Side-chain swaps in a minibinder for a sensory transduction regulator

The binder covered a mostly helical face of its target, a sensory transduction regulator, together with the loops on either side. This surface mixed leucines and alanines with charged side chains, and the 92-residue minibinder lay across it with its second and third helices. All structures and outcomes described here were computed, and none was measured.

Target sequence: MATNYVRGASITCAASRAEIQDMLTKYGATEFRSGGDGGRAAIAFTAGNRRYRLVLALPGSAGGPQQHGGTGPGAKSNEDTSRRSWHKLSLLIRAKLEAVDSGIVTFDEEFLAYMVLPGGRTVFQDVAPAISAAYATGVRTALLGGTGR

Starting binder sequence: SEIDRLSAEIEEMLDELQARVDALREAAPDNEDIQVEAISIQDELDEVRSLHRTAMKKRDEVDPQNIINILEMLIEILELSRQKLEKLEAQN

Computed backbone of the complex, before any changes:
């Protein structure tokens, strides 16, 4: 009874990737790409003349926790881990888009960290060193020309 | 209220998971796989923290049910993050 066939059959990595694409397309995204290996789940898309890239690290080499804790034939454990990571990404995207739809945040504000800048780095990747430096010194500094001020 | 109850649960989970992520990273500084996965969990906590703060700041500007739905989704995300962290801790 705990096994909802929809859970097992419909909640594959491919199904989660398709759901993410469908949700983002509803909000105007185009050029959707998704991919992953044992170590990462990633999506990329274009919205509002901007590119976005979200990467979620997967526990790629953790494919056999039951192998380590016991002896189980754990090939499905690695696949199950990937499925759960893609599902978690789909939940995160849905939460972000629900927040956008409700009006508490704009799409650009919610996805700002993932916006790809000229040079191929995301906003987060460009800003993170300055944030770390400010925290380490205890003194605020301008971030990429400030947070708009 | 229901919003306040959900918010308090999220705060408690974030505090718990943040401390555990920090401890894991300090305990295994040379284990690249653990570091990569712990940073991924840190990113998830940061995403949840950001949405949680925004939802609470703007809760009076939208339908309360929308806030409840968002907060419930955040809790589900944190539960998955906790499960991932527990697996990492067992490997260390």
């Amino acid at each position: 009874m705990a096994t909802n066939y929809v859970r097992g059959a419909s909640i594959t990595c491919a199904a989660s990737r398709a759901e993410i694409q469908d949700m983002l397309t509803k909000y105007g995204a185009t050029e959707f790409r998704s991919g992953g290996d044992g170590g990462r789940a990633a999506i990329a898309f274009t919205a509002g003349n901007r590119r976005y890239r979200l990467v979620l690290a997967l526990p790629g080499s953790a494919g056999g926790p039951q192998q380590h804790g016991g002896t189980g034939p754990g090939a499905k454990s690695n696949e199950d881990t990937s499925r759960r990571s893609w599902h978690k990404l789909s939940l995160l995207i849905r939460a972000k888009l629900e927040a956008v739809d409700s009006g508490i945040v704009t799409f650009d504000e919610e996805f700002l960290a993932y916006m790809v800048l000229p040079g191929g780095r995301t906003v987060f990747q460009d800003v993170a060193p300055a944030i770390s430096a400010a925290y380490a010194t205890g003194v605020r500094t301008a971030l990429l020309g400030g947070t708009g001020r | 209220s229901e919003i306040d109850r959900l918010s308090a649960e999220i705060e408690e989970m974030l505090d718990e998971l943040q401390a555990r992520v920090d401890a894991l990273r300090e305990a295994a500084p040379d284990n690249e796989d653990i570091q990569v996965e712990a940073i991924s969990i840190q990113d998830e906590l940061d995403e949840v923290r950001s949405l949680h703060r925004t939802a609470m700041k703007k809760r009076d500007e939208v339908d309360p049910q929308n806030i409840i739905n968002i907060l419930e989704m955040l809790i589900e995300i944190l539960e998955l993050s906790r499960q991932k962290l527990e697996k990492l801790e067992a490997q260390n």

The first design combined Asp33Tyr + Ser40Glu + Ser81His. On the binder's second helix, Asp33 had hydrogen-bonded to target Ser61 and Ser40 to the backbone of target Ala57, while Ser81 on the third helix had grazed target Lys88. The variant was predicted to lose affinity, and the start remained the running best. The model could not place it reliably. Lost hydrogen bonds or added bulk may have been responsible, but no swap could be singled out.

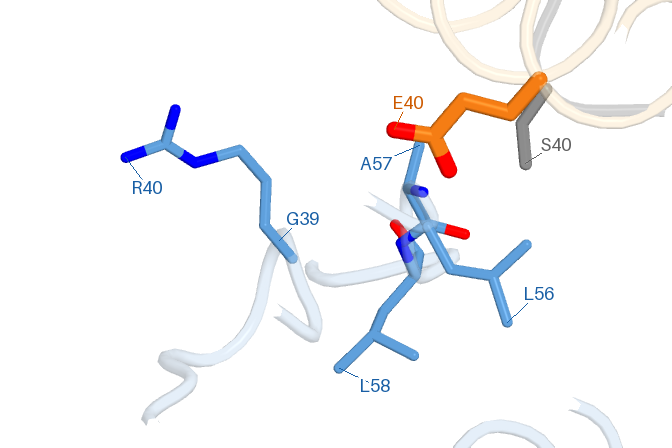
Ser40Glu is laid onto the earlier pose near target Leu56, Ala57 and Leu58, with the old side chain gray, the new one orange and target residues blue. Each close-up shows one of several predicted models, with close polar atoms joined by dashes; the description keeps to bonds found in a majority of the models.

Lys84Ile changed a third-helix lysine that had rested on target Pro59, close to the like charge of target Lys88. The model indicated a far stronger interface, and this design became the running best. Ile84 packed against target Thr81, Arg84 and Lys88, and binder Leu80 gained contact with target His87. The swap probably relieved charge repulsion while offering a nonpolar surface to the hydrocarbon stems of the target's basic residues.

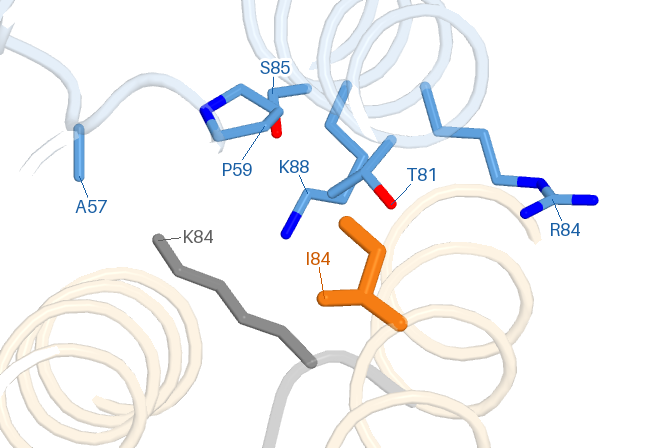
Lys84Ile is shown with target Pro59, Thr81, Arg84 and Lys88.

Leu51Ala shortened a second-helix residue that had lightly touched target Leu92, Ala95, Lys96, Ala99 and Glu110. Binding was expected to be greatly diminished, and the leucine stayed. No dependable bound structure emerged. The leucine's light contacts may together have filled a hollow that alanine left empty.

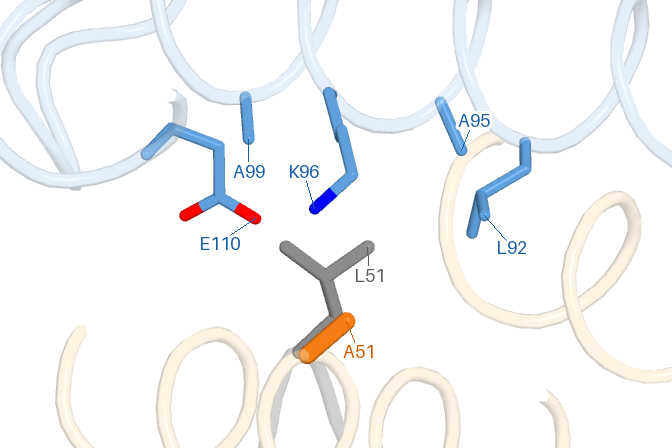
Leu51Ala is laid onto the earlier pose beside target Leu92, Ala95, Lys96 and Ala99.

Asp33Thr replaced a residue that, in the running best, skimmed the target loop from Gly60 to Gly63. The variant was predicted to keep about the same affinity and was not adopted. Thr33 made no consistent target contact, suggesting that the aspartate had contributed little there.

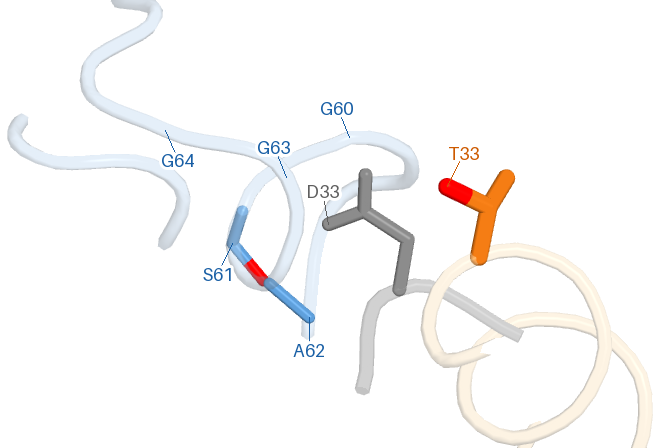
Asp33Thr is shown beside the target loop from Gly60 to Gly64.

The next design carried Glu37Gln + Glu47Phe + Asn66Ser. On the second helix, Glu37 had brushed target Leu58 and Pro59. Binder Glu47 had lain against target Leu92, forming a salt bridge to Lys96 and a hydrogen bond to Tyr114 despite the nearby Glu110. Third-helix Asn66 had touched target Ser102. The modelled interface was much weaker, and the design was set aside. Its placement was uncertain. Phenylalanine could not have kept the polar bonds of Glu47, although this design did not isolate that swap.

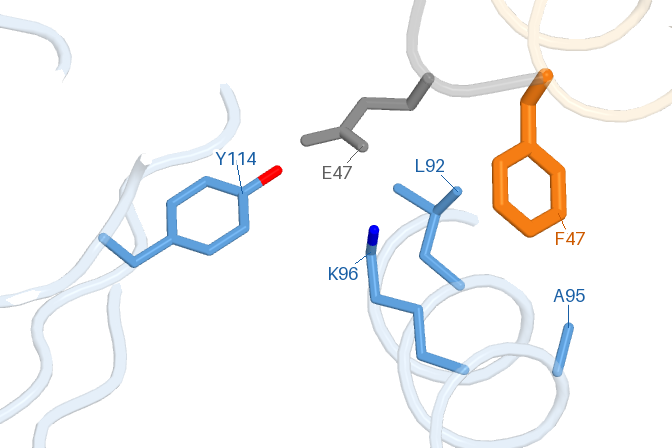
Glu47Phe is shown with target Leu92, Ala95, Lys96 and Tyr114.

Leu80Asp altered a third-helix leucine that had packed against target His87 and Lys88. The model expected sharply diminished binding, so the leucine was retained. The new aspartate only grazed target Arg84, His87, Lys88 and Leu91. Despite the positive charges nearby, the site seemed to need nonpolar bulk, which a short, strongly hydrated carboxylate could not supply.

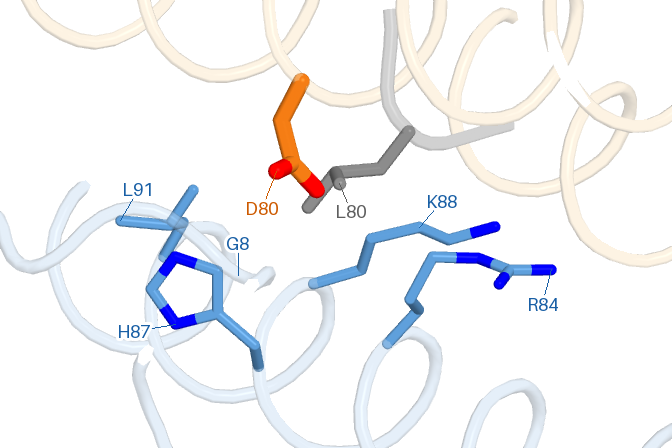
Leu80Asp is shown with target Arg84, His87, Lys88 and Leu91.

Glu37Gln was then tried alone, where the glutamate had made glancing contact with target Leu58 and Pro59. This variant was predicted to gain affinity and became the running best. Gln37 settled onto target Pro59, and binder Asp33 hydrogen-bonded to the backbone of target Gly60. Binder Ile77 and Leu80 gained contact with target Lys88 and Arg84, respectively, while Ile84 lost its packing on target Lys88. A neutral side chain was probably easier than a charged one to shield from water against this loop.

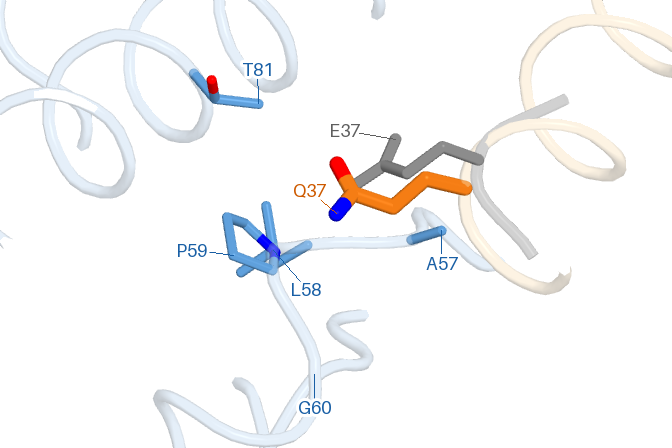
Glu37Gln is shown with target Leu58, Pro59 and Gly60.

Glu44Arg + Glu47Phe + Lys87Asn changed three charged binder residues. Second-helix Glu44 had packed against target Lys88 and paired with its charge, Glu47 had bonded to target Lys96 and Tyr114, and third-helix Lys87 had formed a salt bridge with target Asp80. According to the model, the interface weakened greatly, and the running best stood. The variant had no reliable binding geometry. Removing three salt-bridge partners and putting arginine near target Lys88 were plausible causes that could not be separated.

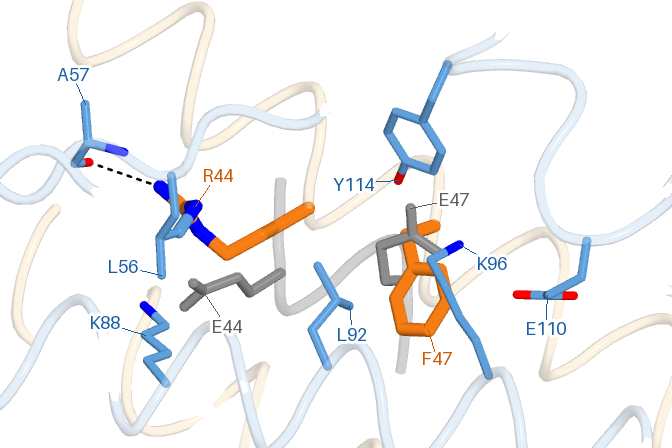
Glu44Arg + Glu47Phe is shown with target Lys88, Leu92, Lys96 and Tyr114.

Val36Tyr + Ile70His + Glu76Arg followed. Second-helix Val36 had just reached target Ala57. On the third helix, Ile70 had packed against target Glu98 and Ala99, and Glu76 against target Arg7 and Leu91. Expected binding was much diminished, and none of the swaps was kept. With no trustworthy pose, the cause stayed open. Candidates included a polar ring in place of the isoleucine and a new positive charge near target Arg7.

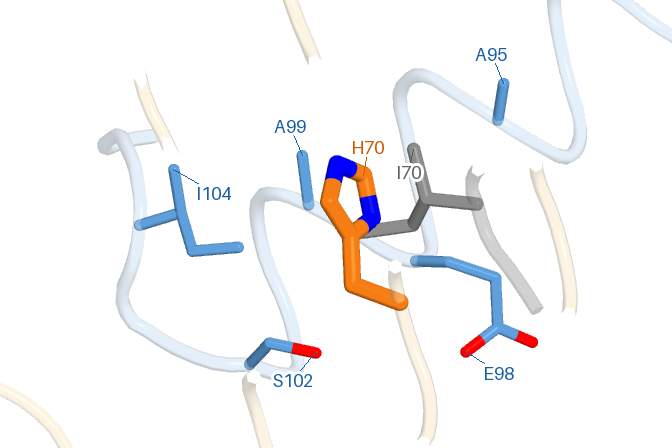
Ile70His is shown with target Glu98, Ala99, Ser102 and Ile104.

In Glu44Asp + Thr54Leu + Asn66Ser, the outgoing glutamate had paired with target Lys88, the second-helix threonine had rested on target Ile104, and the asparagine had touched target Ser102. A gain in affinity was predicted, and all three swaps passed into the running best. Asp44 kept the salt bridge without the packing, Leu54 lay against target Val105, and Ser66 only brushed target Glu98 and Ser102. Binder Ile67 also came to rest on target Ile104. Better nonpolar coverage of that loop was a possible reason, but the gain belonged to the set as a whole.

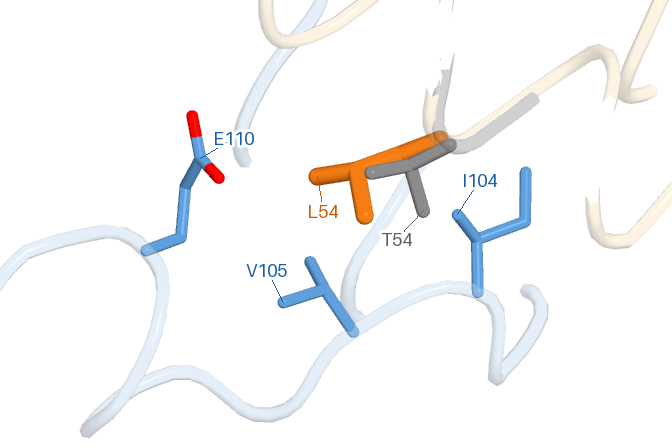
Thr54Leu is shown with target Ile104, Val105 and Glu110.

Glu47Phe was next made by itself, at a glutamate still touching target Leu92 and bonded to Lys96 and Tyr114. The model reported a far weaker interface, and the glutamate stayed. Phe47 packed against target Leu92, Ala95 and Lys96 but made neither polar bond. Elsewhere, binder Leu54 replaced Ile67 against target Ile104, binder Asn69 reached target Glu98, and binder Ser81 lost a hydrogen bond to target Lys88. The polar bonds of Glu47 apparently outweighed both the extra packing and any relief of repulsion from target Glu110. This swap could also have accounted for the losses in both earlier designs that contained it.

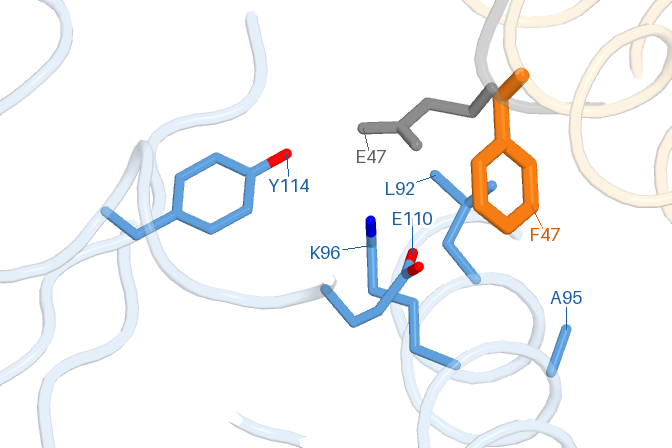
Glu47Phe is shown with target Leu92, Lys96, Glu110 and Tyr114.

Asp33Asn + Gln37Met + Glu76Ala replaced residues that had contacted the target's Gly60 backbone, Pro59 and Leu91, respectively. The model expected essentially unaltered binding, and the running best was kept. Asn33 preserved the hydrogen bond and touched target Pro59, Met37 spread over target Ala57, Leu58 and Pro59, and Ala76 met target Tyr5. These positions may have been tolerant, or gains and losses may have cancelled.

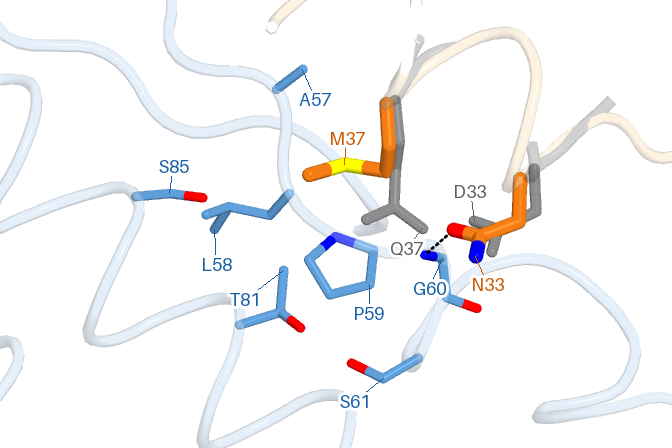
Asp33Asn + Gln37Met is shown with the target loop from Ala57 to Ser61.

Glu32Asp shortened a second-helix residue that had no consistent partner on the target. Predicted affinity stayed near that of the running best, and the swap was not carried forward. Asp32 just reached target Ala62, as might be expected of a peripheral position with little influence.

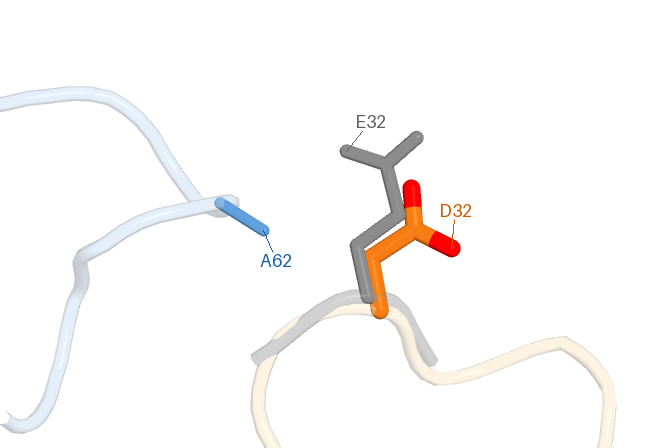
Glu32Asp is shown with target Ala62.

Ala55Ser added a hydroxyl to a second-helix residue in faint contact with target Ile104. The modelled interface was about as strong as before, and the alanine stayed. Ser55 made the same faint contact, and binder Glu32 gained one with target Ala62. Either small side chain seemed to fit.

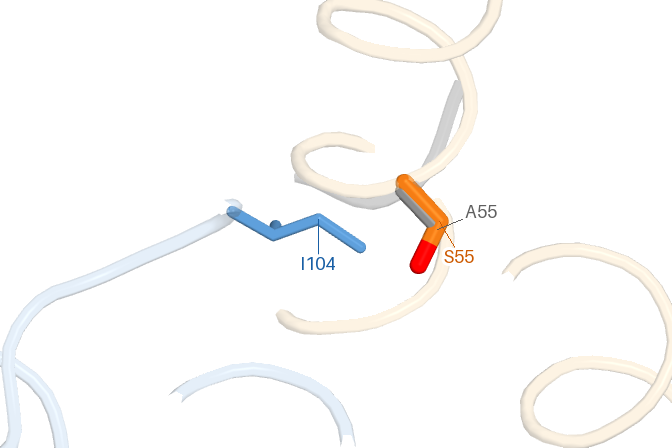
Ala55Ser is shown with target Ile104.

Gln83Asp changed a third-helix glutamine that had packed against target Arg84 and hydrogen-bonded to it. Binding was expected to be about unaltered, and the glutamine was retained. Asp83 kept the packing and formed a salt bridge with the arginine, while binder Glu32 again met target Ala62. One polar interaction had probably replaced another of similar worth.

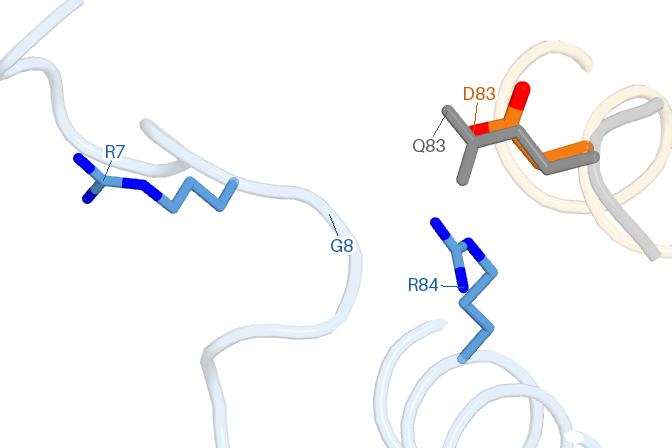
Gln83Asp is shown with target Arg7, Gly8 and Arg84.

The best design overall carried Glu37Gln + Glu44Asp + Thr54Leu + Asn66Ser + Lys84Ile. It was predicted to bind far better than the start, and its interface was modelled with confidence.

Final binder sequence: SEIDRLSAEIEEMLDELQARVDALREAAPDNEDIQVQAISIQDDLDEVRSLHRLAMKKRDEVDPQSIINILEMLIEILELSRQILEKLEAQN

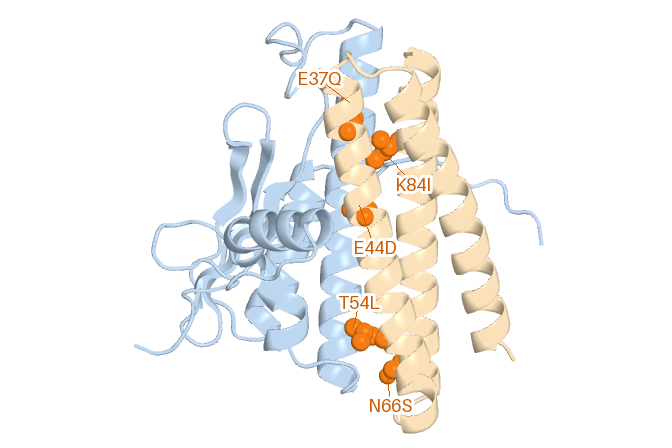
The final complex is shown with the target pale blue, the binder pale orange and the side chains that differ from the start as orange spheres.

For this target, the predictions favored nonpolar binder side chains along the helical face, most clearly Leu51 against target Ala95 and Lys96, Leu80 against target His87 and Lys88, and Ile84 against target Thr81 and Arg84. Binder Ile70, Met73 and Ile77 completed that strip, although none was changed alone. The predictions also favored Glu47, bonded to target Lys96 and Tyr114, and a neutral residue such as glutamine at position 37 beside target Pro59. An acid at position 44 facing target Lys88 and leucine at position 54 on target Val105 were supported only in combination. Binder positions 32, 33, 55 and 83 tolerated modest swaps. The predictions argued against shrinking Leu51, putting aspartate at position 80 or lysine at position 84, and trading the polar bonds of Glu47 for aromatic packing.